Biochemist: The target is a type II toxin-antitoxin system RelE/ParE family toxin from Pseudomonadota: MIKIIQSGLFSRSIRRLHPNEKEKLDTAVRELIGNPELGDSKIGDLSGVRIYKFKFNADKMLLAYLFDLQTNSLTLLSYGSHENFYRDLKKSL

The starting nanobody, numbered sequentially along its chain, is: QVQLVESGGGLVQAEGSLRLSCLVSGDTSSFYEIGWYRQAPGKQREFVARILLFGSTEYADSVRGRFTISKDNSKKTLYLQMGSLQPEDTAVYYCRLESSDDYWGQGTQVTVSS

Structural biologist: Every structure and outcome here is computed, not measured.

Biochemist: What does Y32→N + L52→Y + S56→N + S100→D do to the nanobody?

Structural biologist: Y32 in CDR1 contacts target I2, I4 and I33. In CDR2, L52 meets target D26 and R30, and S56 hydrogen-bonds to D26. S100 in CDR3 touches target K3. Predicted binding is far weaker, with no reliable pose. Lost hydrophobic contact at 32 may contribute. The starting design remains our template.

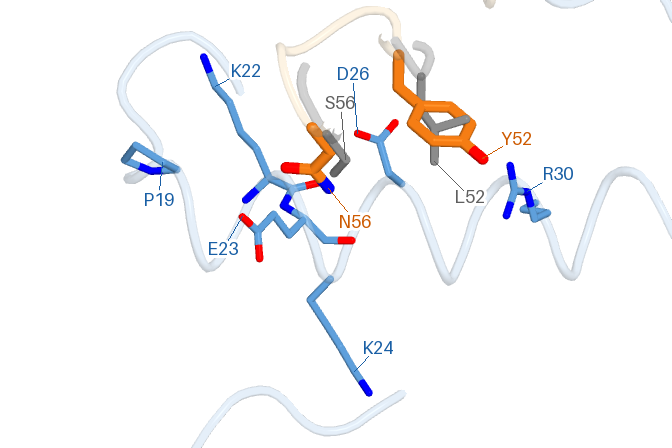
S56→N and L52→Y, overlaid on the earlier pose near target E23, D26 and R30, with old side chains gray, new ones orange and target residues blue. Each close-up shows one of several predicted models, with close polar atoms joined by dashes; a bond that most other predictions lack is treated as absent in the text.

Biochemist: And R50→N + F54→I + S56→P + S100→G?

Structural biologist: R50 lies near the like-charged target R30, while F54 nestles against target F10, I14, L25, D26 and V29. The variant is predicted to destabilize the complex severely, and its placement is uncertain. Proline cannot donate serine's hydrogen bonds, which may outweigh any relief from repulsion.

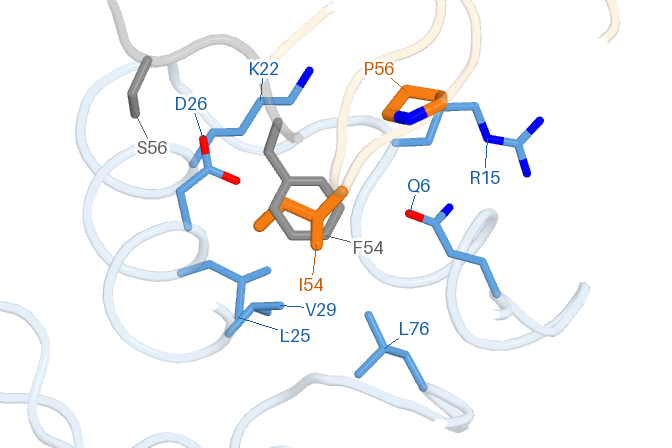
F54→I and S56→P beside target L25, D26 and V29.

Biochemist: What about S30→L + Y32→R + G55→S + S56→N?

Structural biologist: S30 touches target K3, and G55's backbone hydrogen-bonds to target D26. This is predicted to bind much more weakly, without a dependable pose. Arginine may suit the target's isoleucines poorly.

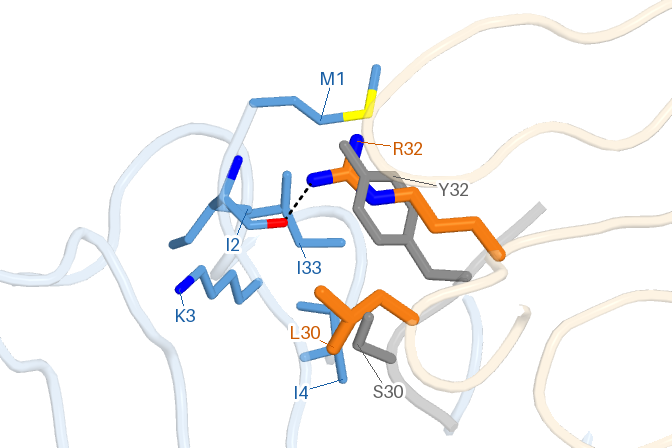
Y32→R and S30→L near target I2, K3, I4 and I33.

Biochemist: How does Y32→L + R50→D fare?

Structural biologist: It replaces the ring against those isoleucines and reverses the charge near target R30. It is predicted to be strongly deleterious, with no settled pose. Leucine may cover too little surface, or aspartate may repel the nanobody's own E33 and E58.

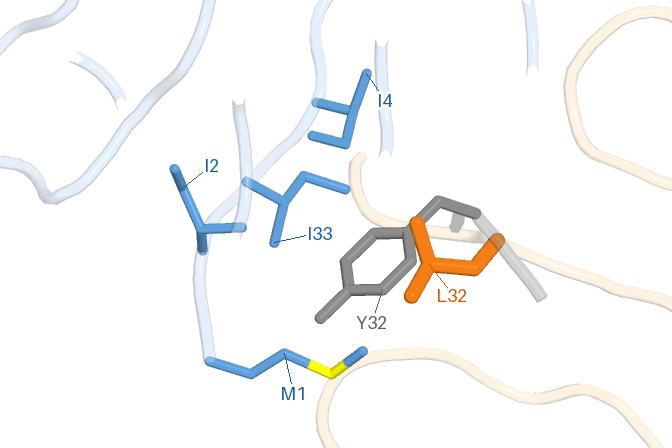
Y32→L with target I2, I4 and I33.

Biochemist: Next, E33→F + L53→H?

Structural biologist: E33 forms a salt bridge with target R30, and L53's backbone bonds to target D26. Predicted binding is weaker, and the docking is uncertain. Phenylalanine cannot keep the salt bridge, a plausible cost.

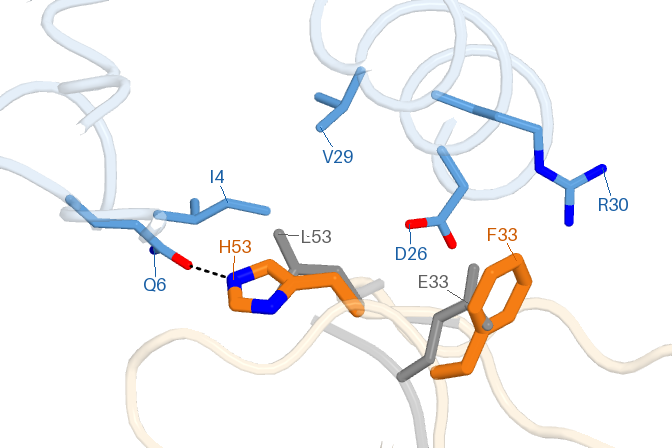
L53→H and E33→F near target D26, V29 and R30.

Biochemist: And Y32→V + F54→D?

Structural biologist: Both original rings rest on largely hydrophobic target surfaces. The pair is predicted to diminish binding sharply, leaving no trustworthy pose. Aspartate would put a charge among nonpolar residues and beside target D26, which is probably unfavorable.

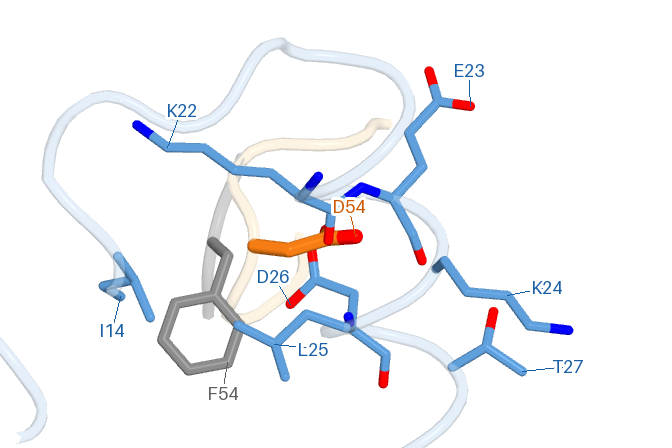
F54→D, overlaid on the earlier pose near target I14, L25 and D26.

Biochemist: What happens with S30→T + F31→T?

Structural biologist: S30 contacts target K3, while F31 has no consistent partner. This is predicted to stabilize the complex and becomes the template. T30 keeps the K3 contact. T31 lies against target I4, pairs backbones with it and hydrogen-bonds to target Q6. S56 also gains contact with target E23. Threonine favors extended backbones and offers a hydroxyl, which may suit this target strand, though neither swap appears alone.

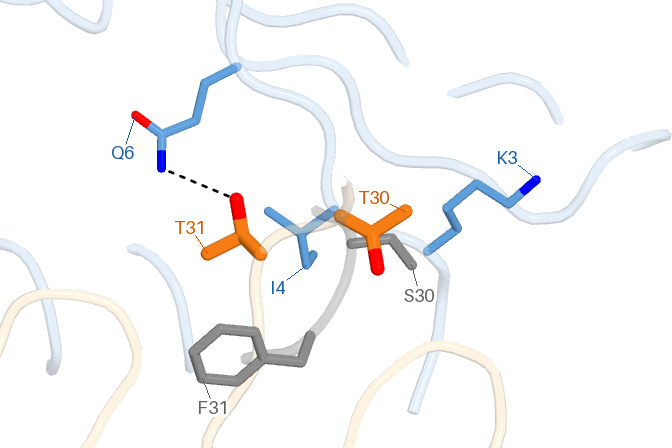
S30→T and F31→T alongside target K3, I4 and Q6.

Biochemist: From that template, S56→Y + S99→W?

Structural biologist: S56 touches target E23 and bonds to D26, and S99 pairs backbones with target M1. Predicted binding falls steeply, and no clear pose emerges. Large rings may crowd these close approaches.

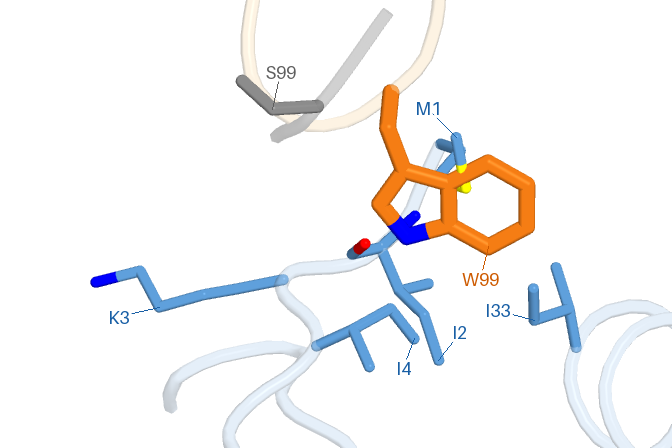
S99→W, overlaid on the earlier pose near target M1, I2 and K3.

Biochemist: What of S56→V + S100→E?

Structural biologist: These replace the serines facing target E23 and D26, and target K3. The combination is predicted to be highly deleterious, with its position unresolved. Valine lacks a hydroxyl for hydrogen bonding, which could matter.

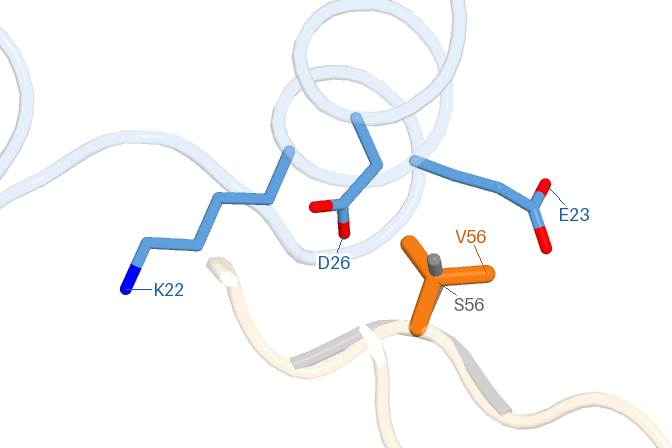
S56→V, overlaid on the earlier pose beside target K22, E23 and D26.

Biochemist: And F54→M + E58→Q?

Structural biologist: F54 occupies the hydrophobic patch, and E58 forms a salt bridge with target R30. The variant is predicted to bind more tightly, so both swaps enter the template. M54 keeps most contacts, trading target I14 for L76. Q58 has no steady partner, and L52 loses target R30. Flexible methionine may adapt well to the patch, but the contacts don't readily explain the gain.

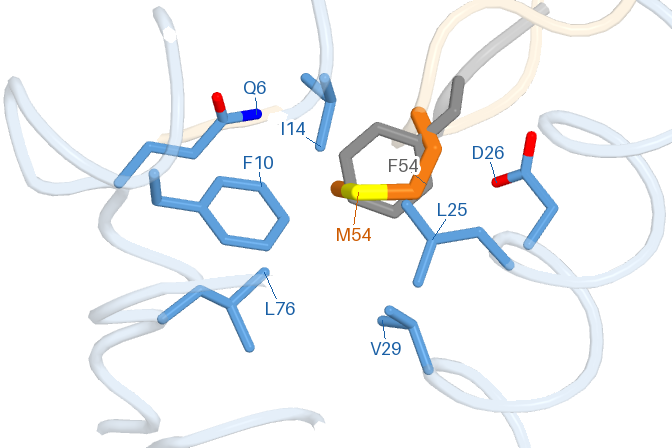
F54→M among target F10, I14, L25, V29 and L76.

Biochemist: How about M54→F + S100→E?

Structural biologist: M54 contacts target F10, L25, D26, V29 and L76, while S100 now only grazes target M1 and K3. This is predicted to destabilize the complex greatly, and the pose is unreliable. Earlier templates accommodated phenylalanine, so the cause is unclear.

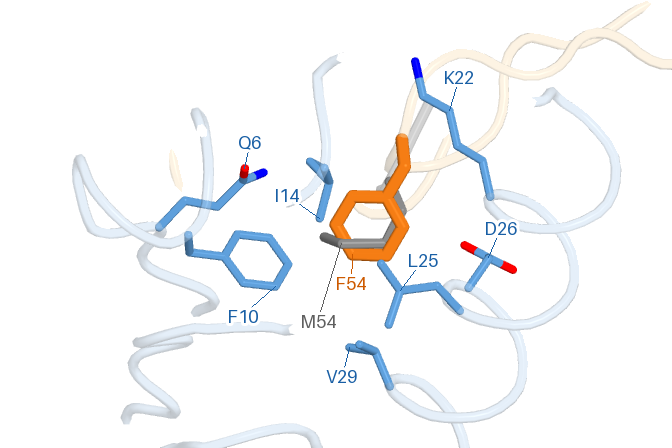
M54→F near target F10, I14, L25 and V29.

Biochemist: Then E98→L + S100→E?

Structural biologist: Both CDR3 residues brush target M1, and S100 also skims K3. Predicted binding is weaker. L98 has no steady contact, and E100 only grazes M1. CDR1 shifts: T31 loses its backbone pairing and packing with target I4, T30 moves from K3 to I4, and Y32 meets M1. That slippage may be the cost.

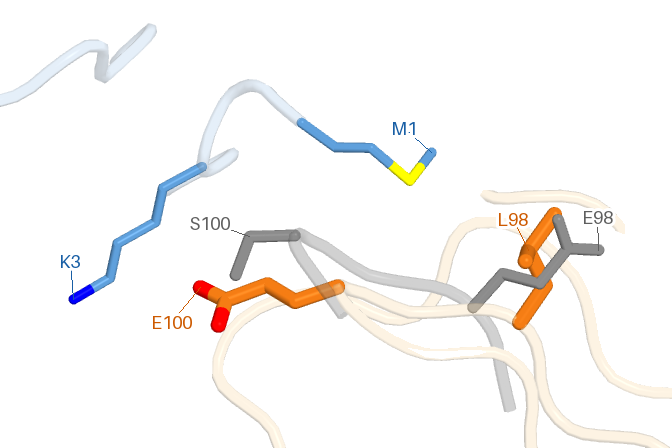
S100→E and E98→L near target M1 and K3.

Biochemist: And E98→L + D101→G?

Structural biologist: E98 lightly touches target M1, and D101 has no regular partner. This is predicted to bind far more weakly. L98 now rests against M1 and G101 makes no steady contact, but CDR1 slips in the same way. The shared E98→L is the likely cause of that shift.

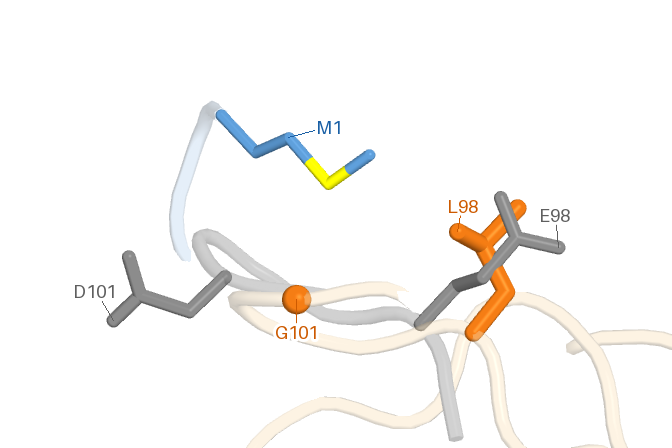
E98→L and D101→G with target M1.

Biochemist: What about T30→I + L53→Y + G55→D + T57→D?

Structural biologist: T30 contacts target K3, L53 touches target M1 and bonds to D26, G55 skims target K22 and D26, and T57 has no stable partner. The set is predicted to diminish binding greatly, with no credible pose. The added aspartates may repel target E23 and D26.

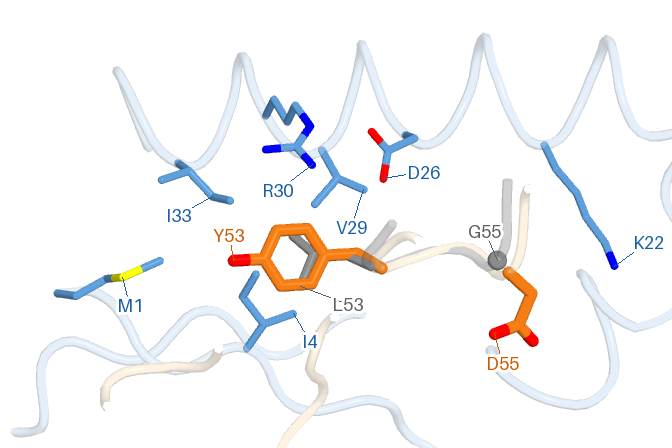
L53→Y and G55→D near target M1, K22 and D26.

Biochemist: And T31→V + L53→K?

Structural biologist: T31 engages target I4 and Q6, and L53 meets target M1 and D26. Predicted binding is much weaker, and the arrangement is uncertain. Valine matches threonine's shape without its hydroxyl, and lysine brings charge near nonpolar residues. Either could be responsible.

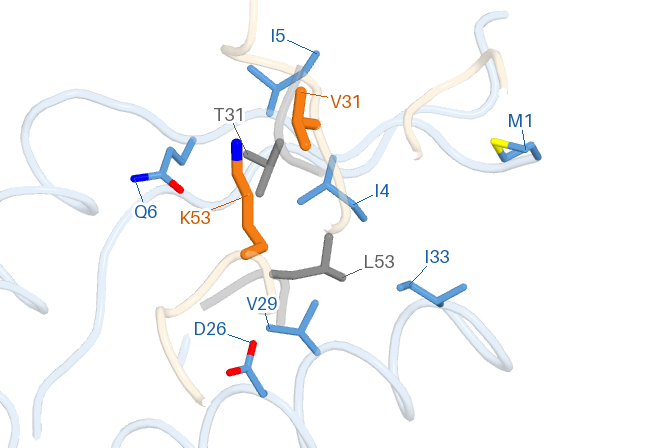
L53→K and T31→V near target M1, I4, Q6 and D26.

Biochemist: How does T31→K + L53→R + G55→L + S56→D do?

Structural biologist: T31 holds the target strand, and the other three line the helix around target D26. This is predicted to destabilize the complex heavily, with no convincing pose. Added bulk, and an aspartate facing acidic residues, are plausible reasons.

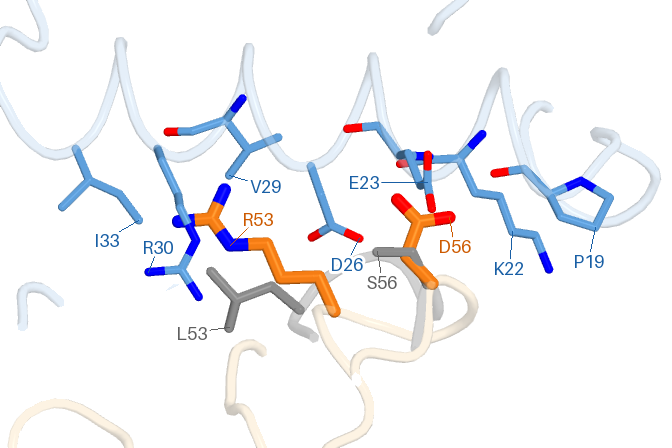
L53→R and S56→D, overlaid on the earlier pose near target E23, D26 and V29.

Biochemist: And M54→F + T57→I + S100→E + D101→G?

Structural biologist: M54 sits in the hydrophobic patch, S100 grazes target M1 and K3, and T57 and D101 lack steady partners. The variant is predicted to boost binding greatly and becomes the template. F54 contacts target Q6, F10, I14, L25, D26, V29 and L76. E100 pairs backbones with target M1 and lies against K3, G101 brushes M1, and I57 has no steady contact. L53 settles against target D26, while S56 exchanges its D26 bonds for bonds to the backbone of target P19 and E23.

M54→F + S100→E alone was strongly unfavorable, so T57→I, D101→G or both change the result. Glycine might let CDR3 adjust, or avoid adjacent negative charges, but it did not rescue E98→L.

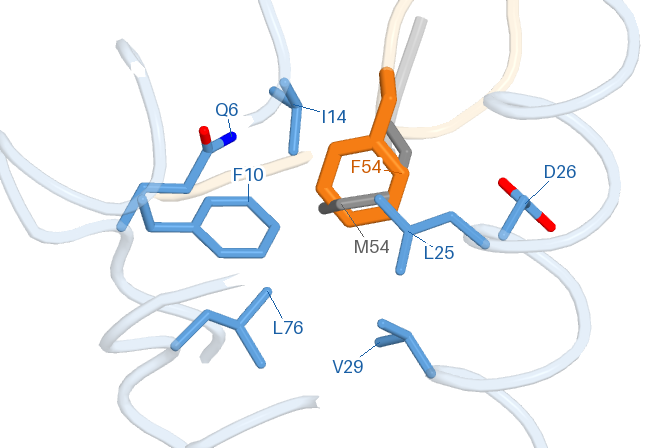
M54→F among target Q6, F10, I14, L25, V29 and L76.

Biochemist: Which design comes out best overall?

Structural biologist: That one, with a confidently modelled interface and far stronger predicted binding than the start. It carries S30→T + F31→T + T57→I + E58→Q + S100→E + D101→G, and position 54 is phenylalanine again: QVQLVESGGGLVQAEGSLRLSCLVSGDTSTTYEIGWYRQAPGKQREFVARILLFGSIQYADSVRGRFTISKDNSKKTLYLQMGSLQPEDTAVYYCRLESEGDYWGQGTQVTVSS

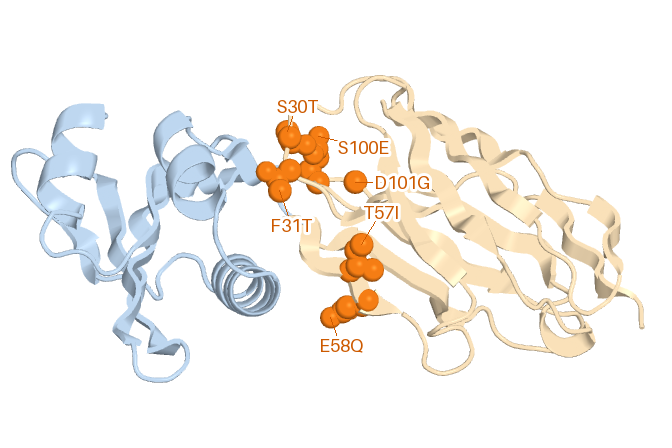
The final complex, with the target pale blue, the nanobody pale orange and side chains that differ from the start as orange spheres.

Biochemist: So what does this target want from a binder?

Structural biologist: The predictions favor backbone pairing along the target's N-terminal stretch: nanobody T31 with I4, and S99 and E100 with M1. Threonine at 31 also offers a hydroxyl near target Q6. They favor a large hydrophobic side chain at 54, phenylalanine or methionine depending on context, against target F10, L25, V29 and L76. Along the helix, leucines at 52 and 53 contact target D26, small polar S56 bonds to the target backbone, Q58 bonds to target E23, and acidic E33 pairs with target R30.

They disfavor variants with charge at 53 or 54, added bulk at 55, leucine at 98, or replacements for Y32 or S56. All those swaps came in combinations, so individual blame is tentative, and a swap such as S100→E is best judged together with its neighbors.